A phenylalanine near the end of the chain marks this site on archaeal elongation factor 1-beta, sitting in a loop beside strands that mix hydrophobic and charged side chains. The binder is a nanobody. All structures and binding outcomes here are computed estimates, not measurements.

Target sequence: MAQVIVTLSIMPSSPDDDLDAIEESAKEKIKAFDGELAKSERKPVAFGLKSIELIFTMDEKKGSTDELESEISQIENVNSVSVTDVRRMFG

Starting nanobody: EVQLQASGGGLVQAGGSLRLSCAASRSLDDFLVMGWYRQAPGKQRELVASILGAGAIKYPDSVKGRFAISRDNAENTVYLQMNSLKPEDTAVYYCNTITDDGRDFWGQGTQVTVSS

A model of the two together, with the target as the first chain:
């Protein structure tokens, strides 16, 4: 049963947005997608803006993350979502 | 660089218990995944238990309900409690971690032998 580790980068719309709310909503979408969160981080980007990085595992057979990315992009105050890394969990 | 030191293996009768320990040279907060694997002679290495940095735990059906993974962040140590051991659990057990940057690290393994 092969697992992959996926890194999502979520850009909020402004430096003033509630990052906790965005992060919590995104985590719920990951869980509904049958993903399991491994780690979350905030990374400074520019001018007070921080991205939210969510690293999660999923079954390789699930295939594409396109639906998950679309759902997260629709969360209030999210400007963009991208997958920045995908790798196999075991090796 | 991460160093993992596995210990706690030994000889035990069927139905018995053992607790394996995996001491890490670095904070467990640096790890995305911590896991235990085993390999019996002539077989492929297989996952026995994993715990993600955020706490989610997985077990294969072969050990579910009998084995429990846990961690102690203060001691930088991951544990595998193995109960109701069977002869088919005989293997070398390895701990493994994947760090934030995606690199794999493995311990040297500890032998578990379950006699009938």
């Amino acid at each position: 049963m092969a697992q992959v580790i996926v890194t999502l980068s979520i850009m909020p719309s402004s430096p003033d947005d509630d990052l906790d709310a965005i992060e919590e909503s995104a985590k719920e979408k990951i869980k509904a997608f049958d993903g399991e969160l491994a780690k979350s981080e905030r990374k400074p980007v520019a001018f007070g803006l921080k991205s939210i990085e969510l690293i999660f595992t999923m079954d390789e057979k699930k295939g594409s993350t396109d639906e998950l990315e679309s759902e997260i992009s629709q969360i209030e105050n999210v400007n963009s979502v991208s997958v920045t890394d995908v790798r196999r969990m075991f090796g | 660089e991460v160093q993992l030191q596995a210990s706690g293996g030994g000889l035990v009768q069927a139905g018995g218990s053992l607790r394996l320990s995996c001491a890490a040279s670095r904070s467990l907060d640096d790890f995305l995944v911590m896991g235990w694997y085993r390999q019996a002679p002539g077989k492929q290495r297989e996952l026995v238990a994993s715990i993600l940095g955020a706490g989610a735990i997985k077990y294969p059906d072969s050990v579910k309900g009998r084995f429990a993974i846990s961690r102690d962040n203060a001691e930088n140590t991951v544990y595998l409690q193995m109960n109701s051991l069977k002869p088919e659990d005989t293997a070398v057990y390895y701990c493994n971690t994947i760090t934030d940057d995606g690199r794999d690290f493995w311990g040297q393994g500890t032998q578990v032998t379950v006699s009938s």

Numbering is sequential along each chain, not by an antibody scheme. At the start, the binder's framework meets that phenylalanine, target Phe90. CDR1 touches target Lys39, Ile55 and Met89, CDR2 runs along target Glu36 to Ala38, and CDR3 reaches target Ile5, Lys39, Arg87 and Met89. Every replacement is in the binder, and each variant is built on and compared with the running best.

In CDR3, Gly102 makes a backbone hydrogen bond to target Arg87. What does p.Gly102Arg do?

Result: Computed binding goes up sharply, and this variant becomes the running best. Arginine keeps the backbone bond and adds a salt bridge to target Asp85, a hydrogen bond to target Thr7 and packing against target Ile55 and Arg87. Binder Ile98 and Asp104 also engage target Arg87. The long side chain probably suits a surface where polar partners lie beside a hydrophobic patch.

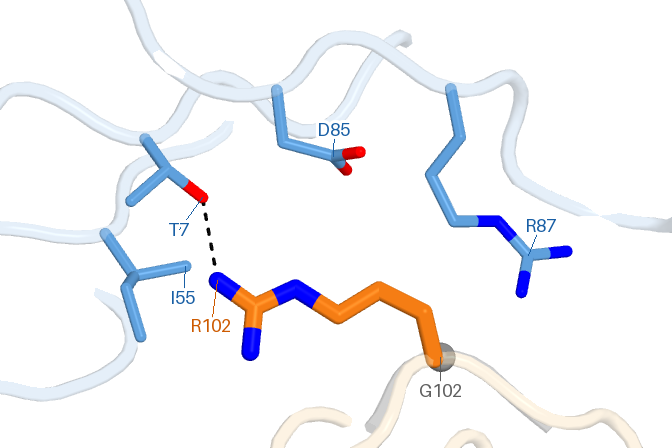
p.Gly102Arg, with the old residue gray, the new orange, and target Thr7, Ile55, Asp85 and Arg87 blue. Each close-up shows one of several predicted models, with close polar atoms joined by dashes; a bond that most other predictions lack is treated as absent in the text.

Leu52 in CDR2 rests against target Glu36, Ala38 and Thr57. How does p.Leu52Met fare?

Result: It is predicted to be severely damaging, so leucine stays. Methionine loses target Glu36, which binder Lys58 now touches. A flexible, unbranched chain may fill this spot less snugly.

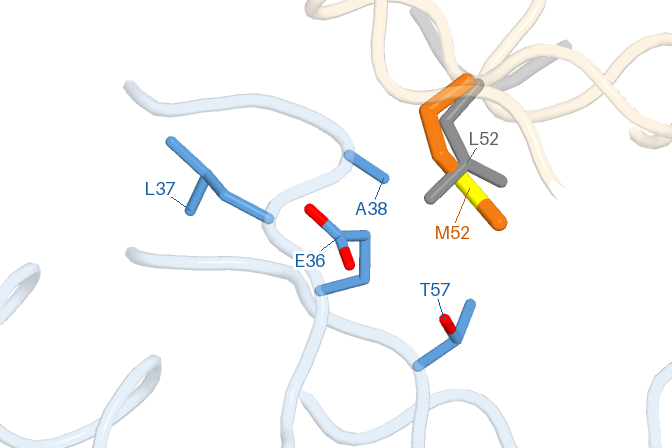
p.Leu52Met beside target Glu36, Ala38 and Thr57.

Gly53 in CDR2 only grazes target Ala38. What follows from p.Gly53Tyr?

Result: The replacement is predicted to be advantageous and is carried forward. Tyrosine lies against target Lys39, while binder Asp100 stops packing there. The ring plausibly covers the lysine's hydrocarbon stem.

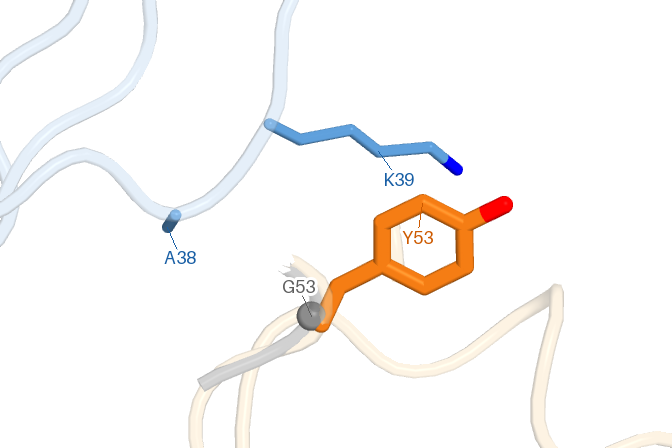
p.Gly53Tyr with target Ala38 and Lys39.

Asp104 in CDR3 forms a salt bridge with target Arg87. What happens with p.Asp104Gln?

Result: Computed binding goes down, and aspartate is retained. Neutral glutamine gives up the bridge and merely brushes target Phe90. Losing the charge may matter, though other contacts shift too, including loss of the bridge from binder Arg102 to target Glu53.

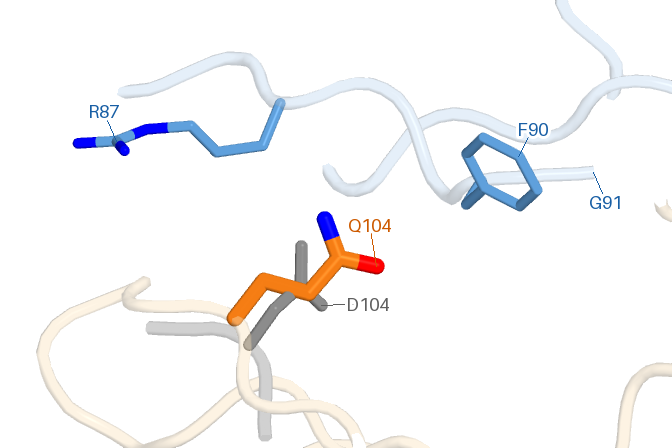
p.Asp104Gln near target Arg87 and Phe90.

Binder Arg102 now pairs with target Glu53 and Asp85, besides contacting target Thr7 and Arg87. How does p.Arg102Leu compare?

Result: Leucine is predicted to be damaging and is dropped. It keeps the backbone bond and packs against target Asp85 and Arg87, but the salt bridges and the bond to target Thr7 vanish. Packing alone seems a poor substitute.

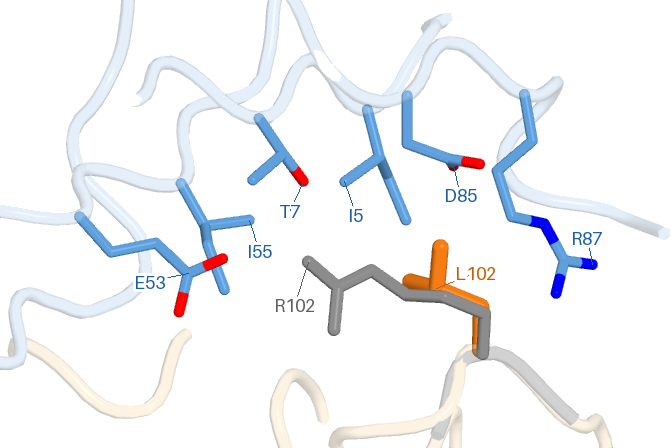
p.Arg102Leu among target Thr7, Glu53, Asp85 and Arg87.

Binder Tyr53 leans on target Lys39. What is the effect of p.Tyr53Met?

Result: Computed binding goes down, so tyrosine remains. Methionine still touches the lysine, but binder Asp29 loses its backbone hydrogen bond to it. A rigid ring may position the lysine better.

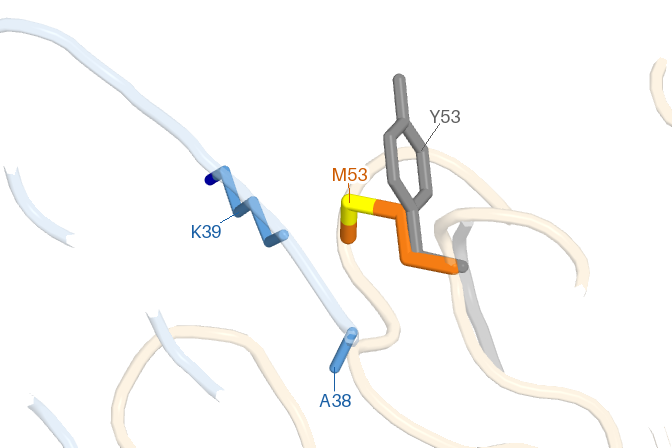
p.Tyr53Met beside target Ala38 and Lys39.

Lys58 in CDR2 has only glancing contact with target Gln3 and Glu36. What does p.Lys58Asn bring?

Result: It is predicted to be tolerated, without displacing the running best. Asparagine makes no lasting contact, suggesting that the lysine contributes little in this design.

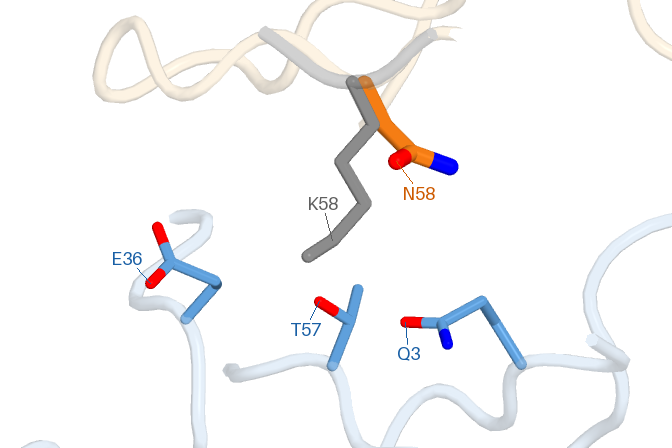
p.Lys58Asn near target Gln3 and Glu36.

Arg103 in CDR3 skims target Arg87, much as binder Lys58 skims target Gln3 and Glu36. What about p.Lys58Asn/p.Arg103Glu?

Result: Computed binding is about level, and neither replacement is kept. Neither new side chain holds a target contact. The bridges from binder Arg102 to target Glu53 and binder Asp104 to target Arg87 disappear, so the contacts do not readily explain the unchanged outcome.

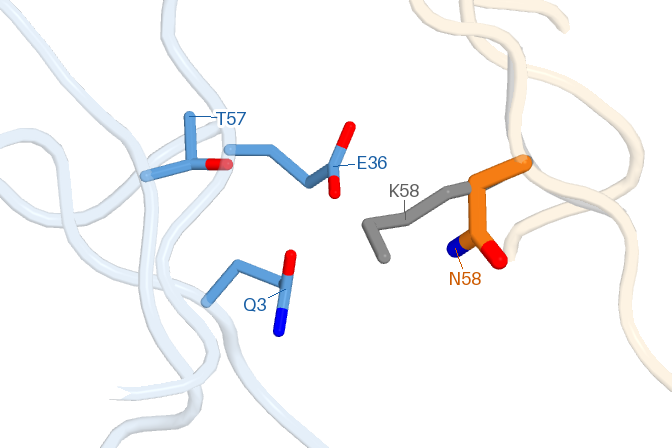
The p.Lys58Asn replacement of this pair, with target Gln3, Glu36 and Thr57.

Given the links from binder Arg102 to target Thr7, Glu53, Asp85 and Arg87, how does p.Arg102His perform?

Result: Histidine is predicted to be damaging, and arginine stays. The ring hydrogen-bonds to target Asp85 and still meets target Arg87, but forms no salt bridge. It is probably too short and too seldom charged to stand in for arginine.

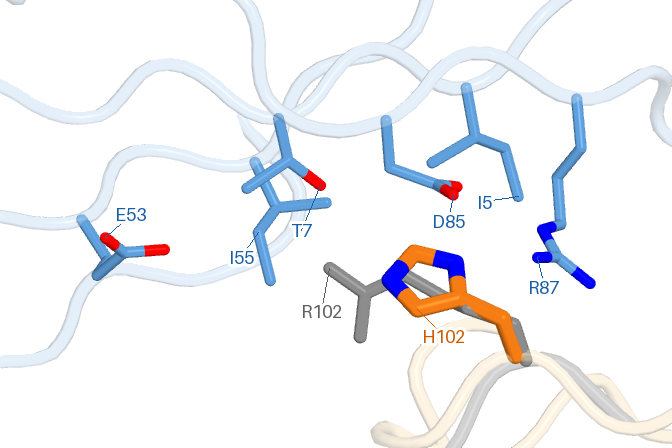
p.Arg102His among target Thr7, Glu53, Asp85 and Arg87.

Leu32 in CDR1 contacts target Lys39 and Ile55, while binder Arg102 holds that same polar network. What comes of p.Leu32Ile/p.Arg102Trp?

Result: Computed binding goes down steeply, and the pair is discarded. Isoleucine touches only target Ile55. Tryptophan spreads over target Ile5, Ile55, Asp85 and Arg87 without the salt bridges. Their loss is a plausible cause, although the two replacements are not separated here.

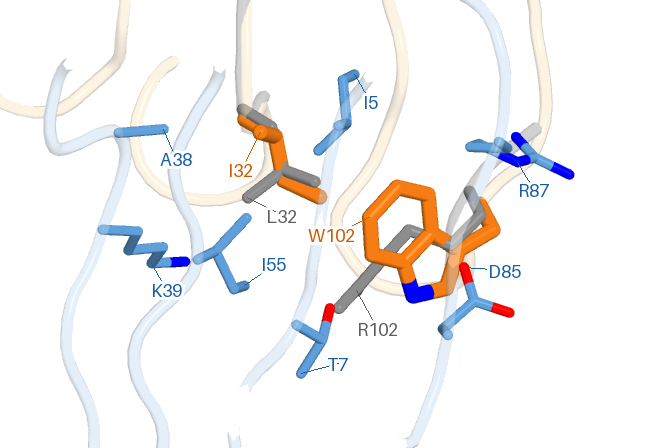
p.Leu32Ile/p.Arg102Trp with target Ile5, Lys39, Ile55, Asp85 and Arg87.

Ser50 in CDR2 has no stable target contact, and binder Leu32 meets target Lys39 and Ile55. What comes of p.Leu32Ile/p.Ser50Phe?

Result: Computed binding goes up, and both replacements enter the running best. Isoleucine again touches only target Ile55, phenylalanine reaches target Gln3 and Met89, and binder Ile98 leaves target Ile5. New aromatic packing may help, but neither replacement can be credited alone.

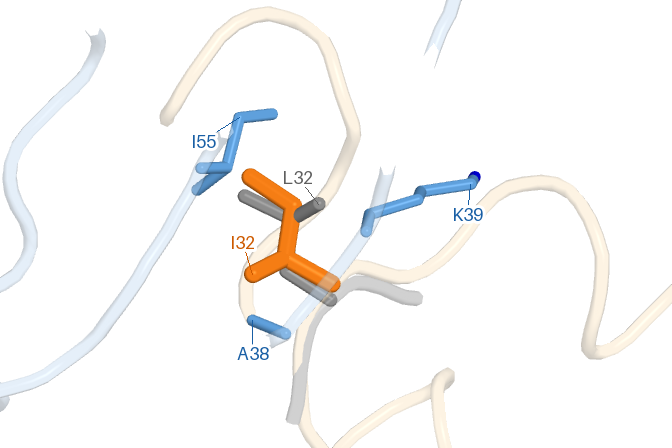
The p.Leu32Ile replacement of this pair, with target Ala38, Lys39 and Ile55.

Binder Leu52 still sits against target Glu36, Ala38 and Thr57. How does p.Leu52Phe do?

Result: It is predicted to be strongly damaging and is not kept. The ring retains those partners and adds target Met89, but binder Phe50 loses target Gln3 and binder Arg102 loses target Glu53. Despite gains elsewhere, the extra bulk may unsettle the fit.

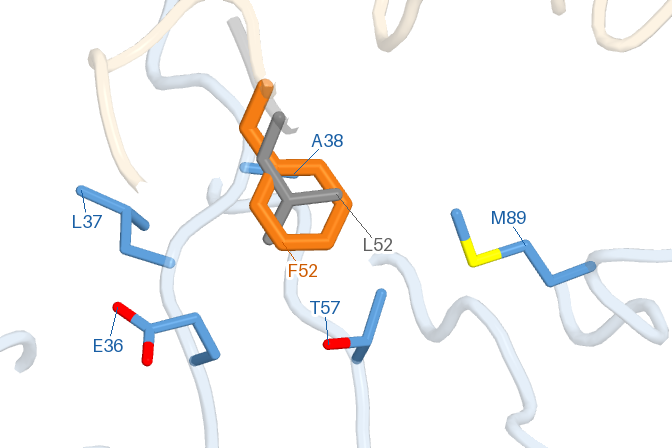
p.Leu52Phe against target Glu36, Ala38, Thr57 and Met89.

With binder Phe50 now present and Leu52 on those same partners, what does p.Leu52Met do?

Result: Again computed binding goes far down, and leucine stays. Methionine keeps leucine's partners this time, while binder Ile98 loses target Met89 and binder Arg102 loses target Glu53. The local contacts do not explain so large a drop, though side-chain shape might.

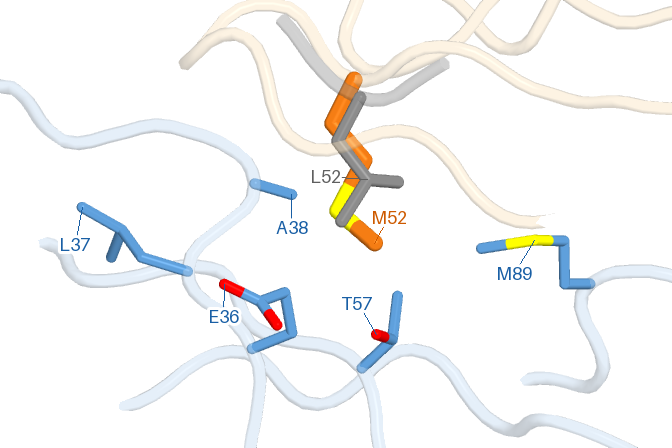
p.Leu52Met against target Glu36, Ala38, Thr57 and Met89.

Valine is branched like leucine, but shorter. How does p.Leu52Val fare against target Glu36, Ala38 and Thr57?

Result: This variant is predicted to be damaging and is set aside. Valine reaches only target Ala38, and binder Ala54 loses target Leu37. Branching without sufficient length appears inadequate.

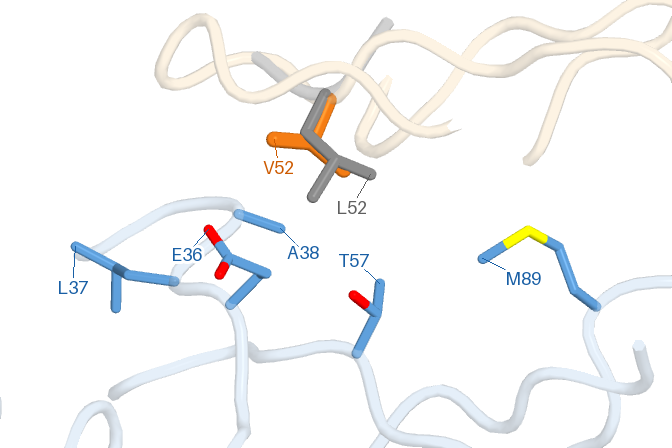
p.Leu52Val near target Glu36, Leu37, Ala38 and Thr57.

Binder Tyr53 covers target Lys39, and binder Lys58 now rests on target Met1. What follows from p.Tyr53Ile/p.Lys58Gly?

Result: Computed binding goes down by a wide margin, leaving the running best unchanged. Isoleucine still meets target Lys39, glycine hardly reaches target Met1, and binder Ala54 loses target Leu37. Removing the ring, loosening the backbone with glycine, or both could be responsible.

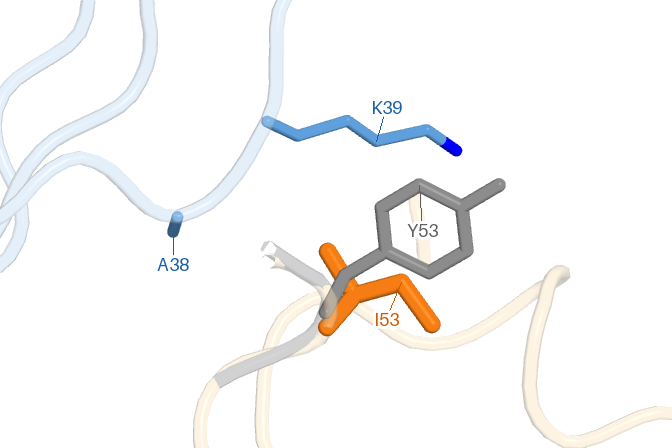
The p.Tyr53Ile replacement of this pair, with target Ala38 and Lys39.

Binder Phe50 lies against target Gln3 and Met89. What is the effect of p.Phe50Trp?

Result: Tryptophan is predicted to be tolerated, and phenylalanine stays in place. The larger ring keeps target Met89 but not target Gln3, suggesting that either aromatic can cover the methionine.

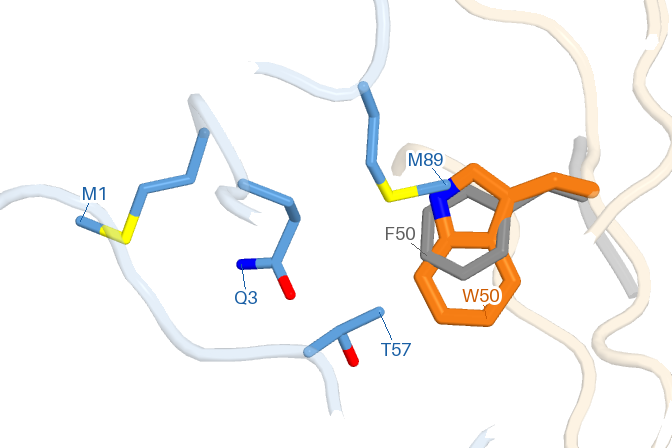
p.Phe50Trp beside target Gln3 and Met89.

Binder Leu52 contacts target Glu36, Ala38 and Thr57, and binder Asp104 pairs with target Arg87. What happens with p.Leu52Gly/p.Asp104Trp?

Result: Computed binding goes down, so neither is adopted. Glycine scarcely touches target Ala38, while tryptophan trades the salt bridge for packing against target Ile5 and Met89. The added packing apparently fails to offset the losses, but each replacement's share is unknown.

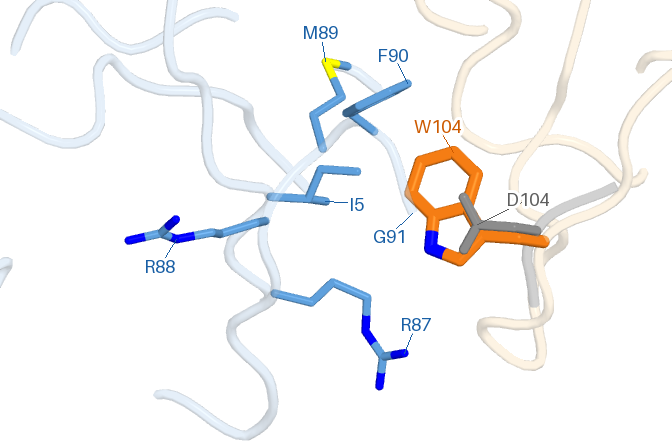
The p.Asp104Trp replacement of this pair, with target Ile5, Arg87 and Met89.

The overall best design carries p.Leu32Ile/p.Ser50Phe/p.Gly53Tyr/p.Gly102Arg. Its predicted binding is far better than the starting nanobody's, and its interface is modelled with confidence.

Final sequence: EVQLQASGGGLVQAGGSLRLSCAASRSLDDFIVMGWYRQAPGKQRELVAFILYAGAIKYPDSVKGRFAISRDNAENTVYLQMNSLKPEDTAVYYCNTITDDRRDFWGQGTQVTVSS

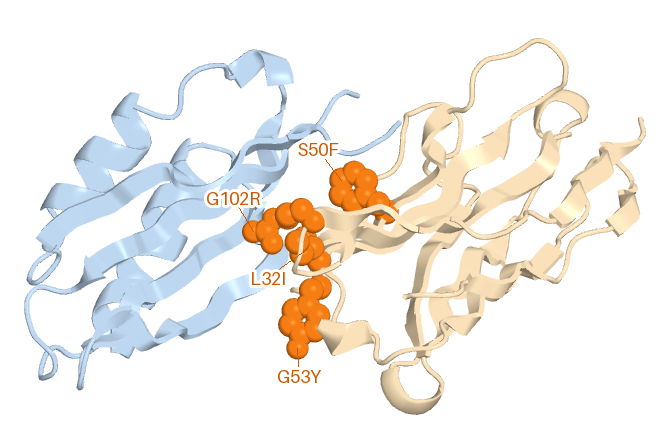
The final complex, with the target pale blue, the binder pale orange and side chains that differ from the start as orange spheres.

The predictions favor arginine at binder position 102, long and positive enough to engage target Thr7, Glu53 and Asp85, with aspartate at 104 facing target Arg87. In CDR2 they favor leucine at 52 against target Glu36, Ala38 and Thr57, and tyrosine at 53 over target Lys39. Phenylalanine or tryptophan at binder position 50 suits target Met89, at least alongside isoleucine at 32. Framework Tyr37, Arg45 and Trp106 surround target Phe90 in the model, although no variant tests them.

The predictions argue against resizing or reshaping binder Leu52, exchanging binder Tyr53 for a nonaromatic side chain, or giving up the charges at binder positions 102 and 104. On this target, matching shape and charge appears to count for more than simply touching more residues.